The target was thiamine-phosphate synthase from Sporosarcina.

Target sequence: MRNAEVRKALGLYFVMGTPNTASNGEQETLDILEAALRGGITCFQLREKGENALQGEALVSFAKKCQSLCRQFHIPFIINDDVDLALAINADGVHVGQDDEQAGIVRTRIGPSKWLGVSTHNAEEVQLAQAIGADYVGIGPIYPTTTKLDASAVVGSALIKEIHTAFPDMPIVGIGGISLENFGPALHAGADGIAVISSIASAEDPLAATQTFSESIRAITK

Starting minibinder sequence: SSGYLKVDELDEESIAWFLPNARRLLQLMVRTGRKYIFPELWADLIMRYGTEQEREDLRRVLQ

Co-folded model of the target and the binder:
Amino acid sequence: MRNAEVRKALGLYFVMGTPNTASNGEQETLDILEAALRGGITCFQLREKGENALQGEALVSFAKKCQSLCRQFHIPFIINDDVDLALAINADGVHVGQDDEQAGIVRTRIGPSKWLGVSTHNAEEVQLAQAIGADYVGIGPIYPTTTKLDASAVVGSALIKEIHTAFPDMPIVGIGGISLENFGPALHAGADGIAVISSIASAEDPLAATQTFSESIRAITK
Amino acid sequence: SSGYLKVDELDEESIAWFLPNARRLLQLMVRTGRKYIFPELWADLIMRYGTEQEREDLRRVLQ
């Protein structure tokens, strides 16, 4: 049951924070999030990172507003990296990478009921994620992307197929450089969904972009 | 880190959830020889509910 619920939530996974918007402003970010929710995202992750990212009480207040919107649309609200924030506001889950608080420790801190997502780049990392009880893994970058500076080499959708075959019970979301033009291979390789940032957050019309994504994903997963 | 729950504070659902994960992590460390951080709560679960072999393996990997 929980595994199926997680797989559904990965379908169109939206990741954003205020630095991903033109104004770096809270209201613009909330407007984009609401448009994405109306457009059919299935999960939202608040990723508030970067030089001008919100901090402290401003971050807590903003995160609660994002959470309230997600609750109105009945979709999971995930916090990136910041376990303390996620616990403070009772978010639905946390997503961490390999350079963050170690995932086994995070699992213990958030308890068994909150969702834990882990960014992974190879089978060894997925094996550890499974052992510590991650609910899903992110696999990427699938394509070249400017959101990572000197990040891991592109792993492509071939890694998704390898992991899906070796770990059939682990939900997978593909991430990194994914757009309306290139999302198909990740899904065909066995990912449960795709995660996007700029393809929605930087779109001229985020509602229309999200609707098109949702429709296109449904068209090829029939 | 700080704020560790103790085994005596865990409800039955939490024990049933964490114990298999503790076992999987232990088995992974034994099989690969890789050093991962082993949560203190999970070590306590193995010591209390694990088999004698699992307790022996845990002592070895935590050296």

All structures and binding outcomes described here were predictions drawn from a computed model of the interface, not measurements.

## S1D+R24Q+R34L+Y36W

In the starting binder, Ser1 grazed target Arg109, Arg24 rested against target Ala131, Arg34 formed a salt bridge with target Glu124, and Tyr36 lay on target Leu128. Replacing all four made the binder less likely to bind, by the model, and the starting design remained the parent sequence. The mutant could not be placed reliably on the target. Loss of the salt bridge may have contributed, but no replacement was isolated.

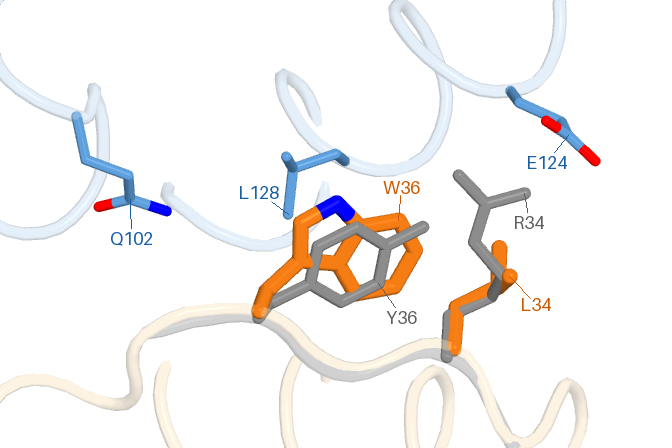
Y36W and R34L near target Gln102, Glu124 and Leu128, with old side chains in gray, new ones in orange and target residues in blue. These views use one predicted model apiece and draw its polar contacts as dashes; the description keeps to bonds found in a majority of the models.

## L25F

Leu25, in the binder's first helix, made a hydrophobic contact with target Ile132. The model judged the phenylalanine mutant less likely to bind, and it was set aside. No dependable complex emerged, possibly because the larger, rigid ring did not fit where leucine had.

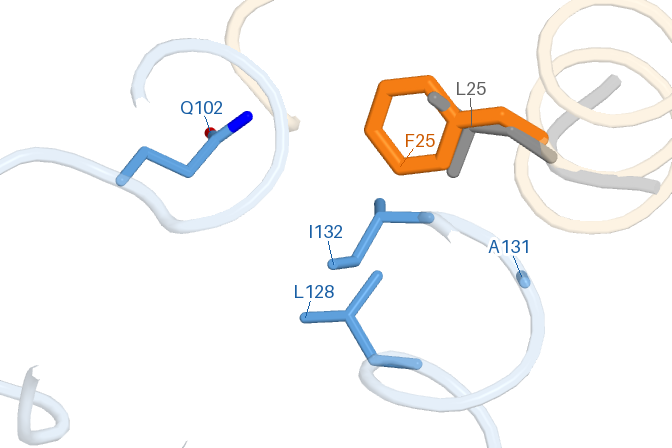
L25F with target Gln102, Leu128, Ala131 and Ile132.

## L41Y

In the second helix, binder Leu41 leaned on target Thr108. Tyrosine here made predicted binding less likely, so leucine stayed. The mutant's position on the target was uncertain; a long aromatic side chain with a polar tip may have been hard to accommodate against the target helix.

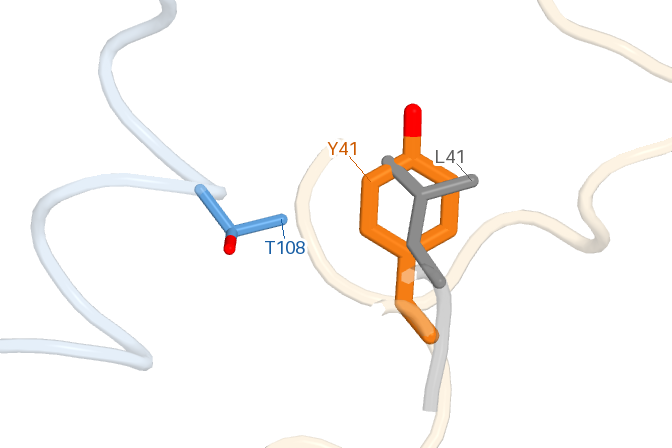
L41Y beside target Thr108.

## P20F

Pro20 lay within the binder's first helix and had no lasting contact with the target. With phenylalanine in its place, the mutant was far more likely to bind, by the model, and became the parent sequence. Phe20 made no lasting contact either, but binder Asn21 gained a hydrogen bond to the backbone of target Gly133, and binder Arg24 reached target Gln130. Because proline interrupts helical hydrogen bonding, its removal probably let the helix present these neighbours better.

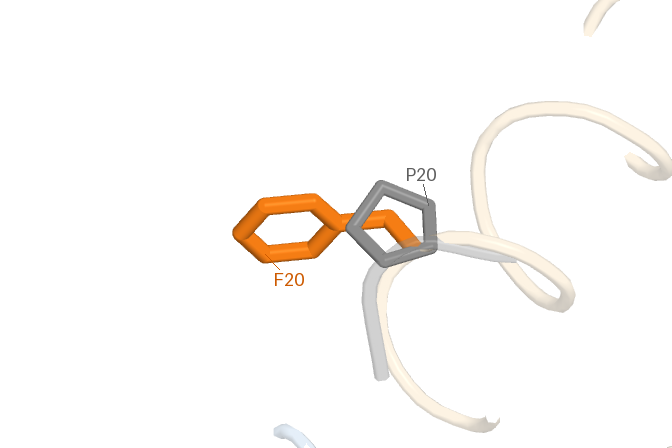
P20F, with no target residue near enough to be drawn.

## L28V

Binder Leu28 extended from the first helix to target Gln127 and Leu128. Shortening it to valine left the mutant far less likely to bind in the model, and it was discarded. Val28 still met Gln127 but no longer touched Leu128, suggesting that leucine's reach mattered. Valine's lower helix propensity may have added to the cost.

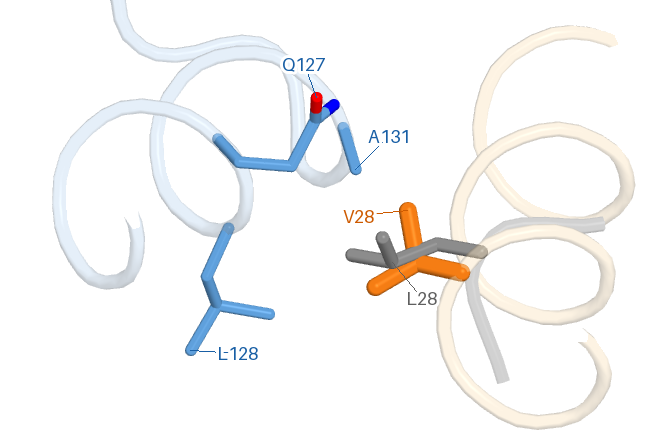
L28V with target Gln127, Leu128 and Ala131.

## S14G+R34E+Y36W+P39K

Ser14 of the first helix brushed target Pro112. In the following binder loop, Arg34 paired with target Glu124, Tyr36 covered target Leu128, and Pro39 sat against target Gly104 and Ile105. By the model, this mutant was far less likely to bind, and the parent sequence stood. It had no trustworthy bound arrangement. Glu34 could have repelled Glu124, and Lys39 brought charge to a nonpolar patch, although the four effects could not be separated.

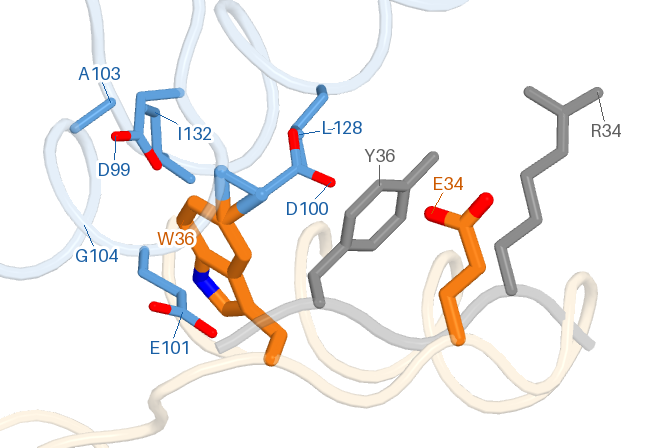
Y36W and R34E with target residues including Glu101, Gly104, Leu128 and Ile132.

## L28I+T32V+I37R+P39L

On the binder's first helix, Leu28 contacted target Gln127 and Leu128, while Thr32 only skimmed Gln127. In the loop, Ile37 met target Gln102 and Ile105, and Pro39 met target Gly104 and Ile105. Predicted binding became far less likely, and none of the replacements was kept. The model did not settle on a complex. Plausible causes included a charged arginine beside Ile105 and altered branching at binder position 28.

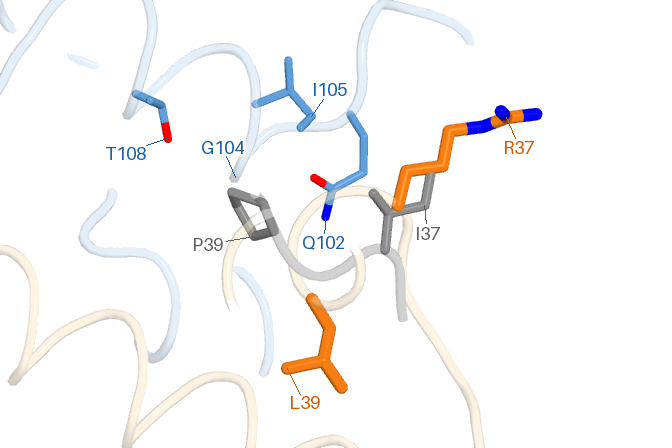
I37R and P39L, with the mutant overlaid on the earlier design's pose, near target Gln102, Gly104, Ile105 and Thr108.

## W17F

Trp17, in the binder's first helix, lay against target Arg107 and Pro112. The phenylalanine mutant was more likely to bind, by the model, and was carried forward as the parent sequence. Phe17 kept both contacts, while binder Asn21 lost its hydrogen bond to target Gly133. The smaller ring appeared sufficient, but the contacts did not explain the gain.

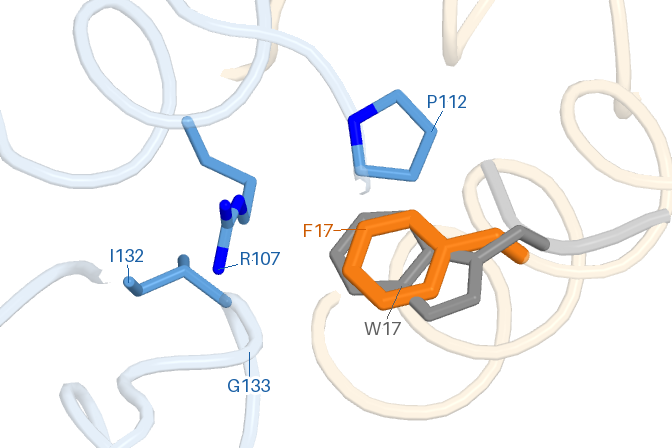
W17F with target Arg107, Pro112, Ile132 and Gly133.

## R31N+W42F+D44E+D57N

Binder Trp42, in the second helix, contacted target Arg107 and Ile132 and hydrogen-bonded to target Thr108. Arg31 in the first helix scarcely reached target Gln127, and Asp44 and Asp57, in the second and third helices, had no persistent target partners. The model found the combined mutant more likely to bind, and it became the parent sequence.

Phe42 nestled against Thr108 and Ile132 without the hydrogen bond, and the other new residues made no stable contact. Binder Asn21 regained its bond to target Gly133, Leu25 added target Ala131, and Pro39 added target Thr108. A smaller ring at position 42 may have allowed closer seating, but that replacement was not tested alone.

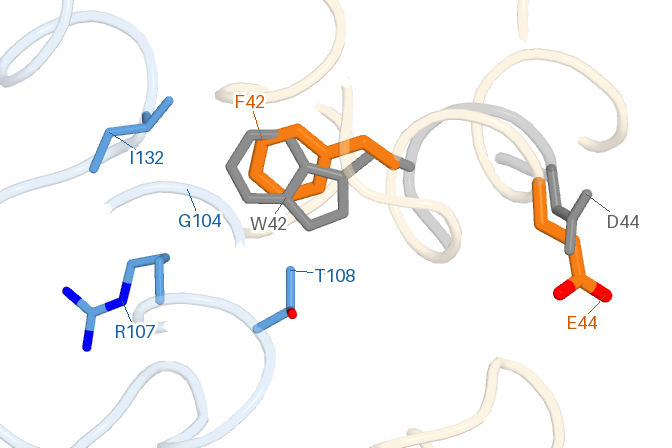
W42F and D44E with target Gly104, Arg107, Thr108 and Ile132.

## Y36K

Tyr36 of the binder loop rested on target Leu128. Lysine made the mutant less likely to bind in the model, so tyrosine was retained. Lys36 still touched Leu128 and formed a salt bridge with target Glu124, while binder Phe42 lost target Ile132. The added ion pair apparently did not make up for the ring's broad hydrophobic face.

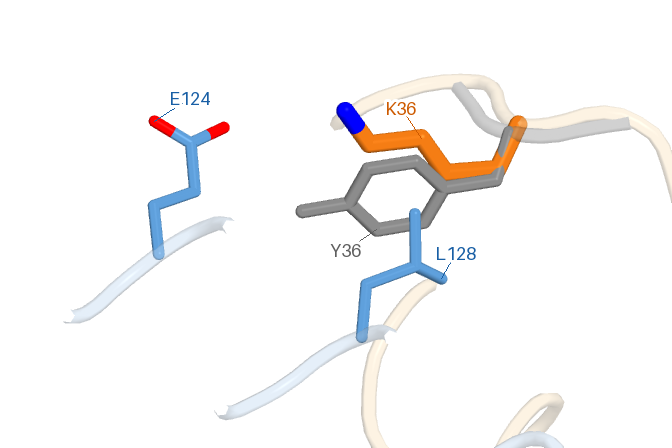
Y36K with target Glu124 and Leu128.

## P39N

Binder Pro39 now contacted target Gly104, Ile105 and Thr108 from the loop. Its asparagine mutant was predicted to be far less likely to bind and was dropped. Asn39 only grazed those residues, and binder Phe42 lost target Ile132. Proline probably supplied both a compact nonpolar surface and a rigid loop, consistent with the poor results of the combined mutants carrying lysine or leucine here.

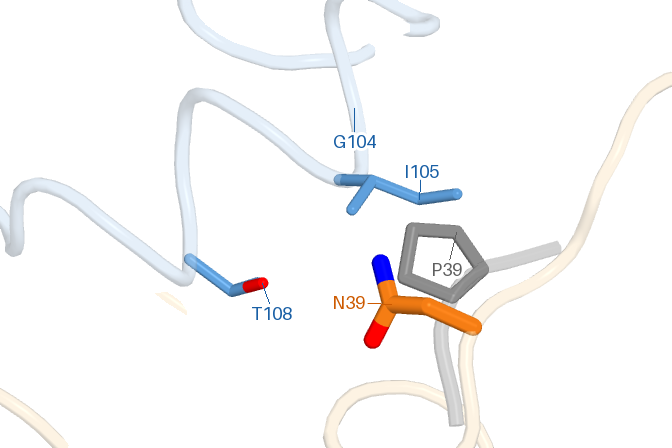
P39N with target Gly104, Ile105 and Thr108.

## F18P

From the binder's first helix, Phe18 spanned target Arg107, Thr108, Gly111 and Pro112. With proline there, binding was far less likely, by the model, and the parent sequence was unchanged. No reliable complex was obtained. The replacement removed a broadly engaged ring and probably distorted the helix as well.

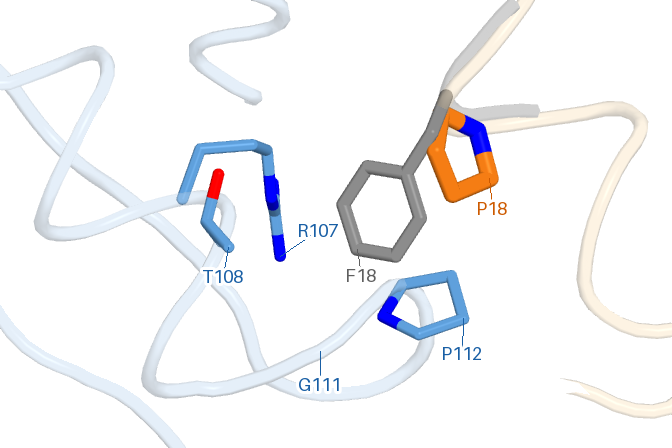
F18P with target Arg107, Thr108, Gly111 and Pro112.

## N21Y

Binder Asn21, in the first helix, touched target Ile132 and hydrogen-bonded to the backbone of target Gly133. The model rated the tyrosine mutant about as likely to bind as the parent sequence, which was kept. Tyr21 lay against both residues without the hydrogen bond, while binder Leu25 lost target Ala131 and binder Phe42 lost Ile132. Packing by the ring may have offset these losses.

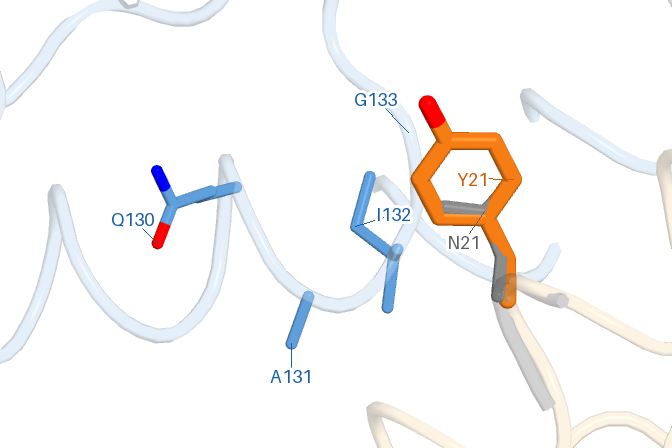
N21Y with target Gln130, Ala131, Ile132 and Gly133.

## I37V

Ile37 in the binder loop bore on target Gln102 and Ile105. Trimming it to valine left the predicted likelihood of binding essentially unchanged, and the replacement was not adopted. Val37 preserved both contacts, so isoleucine's extra carbon seemed dispensable.

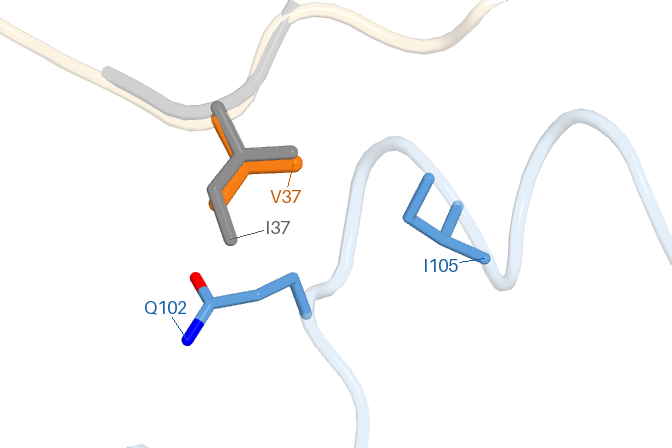
I37V with target Gln102 and Ile105.

## R24L

Arg24, on the binder's first helix, ran alongside target Gln130 and Ala131. The leucine mutant was about equally likely to bind, by the model, and arginine stayed. Leu24 kept only Ala131, binder Asn21 moved its hydrogen bond from the backbone of target Gly133 to that of Ala131, and binder Phe42 lost target Ile132. Position 24 thus appeared not to require a charge.

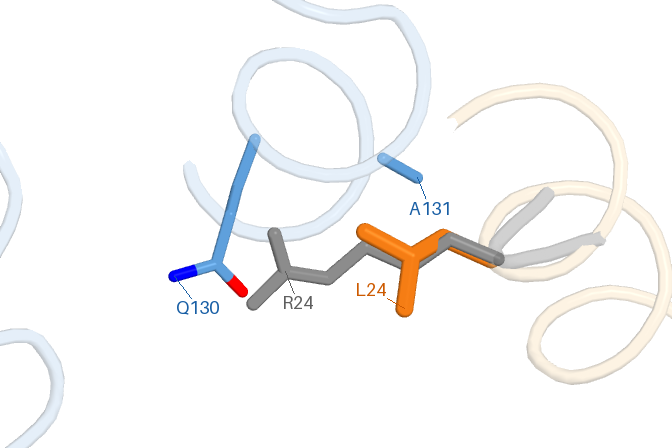
R24L with target Gln130 and Ala131.

## The resulting design

The best design carried W17F+P20F+R31N+W42F+D44E+D57N. By the model, it was far more likely to bind than the starting sequence, and its interface was predicted with confidence.

Final sequence: SSGYLKVDELDEESIAFFLFNARRLLQLMVNTGRKYIFPELFAELIMRYGTEQERENLRRVLQ

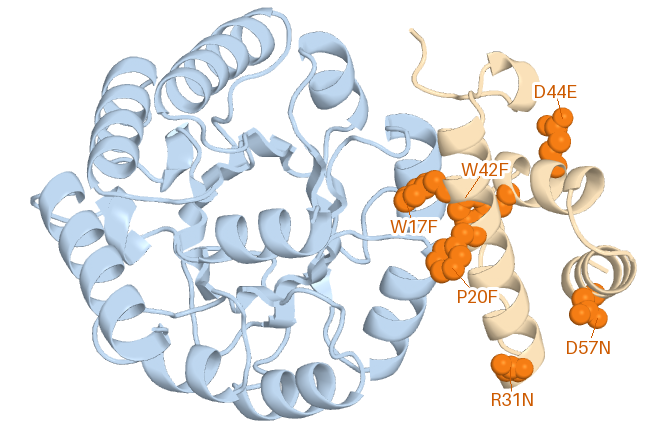
The final complex, with the target in pale blue, the binder in pale orange and side chains differing from the start as orange spheres.

The predictions favored a largely hydrophobic binder face laid across two target helices. On the binder's first helix, this meant aromatic rings at positions 17 and 18 against target Arg107 and Pro112, Leu25 against target Ala131 and Ile132, and Leu28 reaching target Leu128. In the loop, they favored Tyr36 on Leu128, isoleucine or valine at position 37 against target Ile105, and Pro39 over target Gly104, Ile105 and Thr108. Binder Leu41 and Phe42 completed the packing around Thr108. Binder Arg34 kept its salt bridge with target Glu124, although its contribution was never isolated, and positions 21 and 24 tolerated tyrosine and leucine, respectively.

The predictions disfavored proline at positions 18 and 20 of the first helix, aromatic rings in place of Leu25 or Leu41, shortening Leu28, and exchanging Tyr36 or Pro39 for charged or polar side chains. Overall, they favored an uninterrupted first helix and closely fitting nonpolar side chains over added bulk or charge at the interface.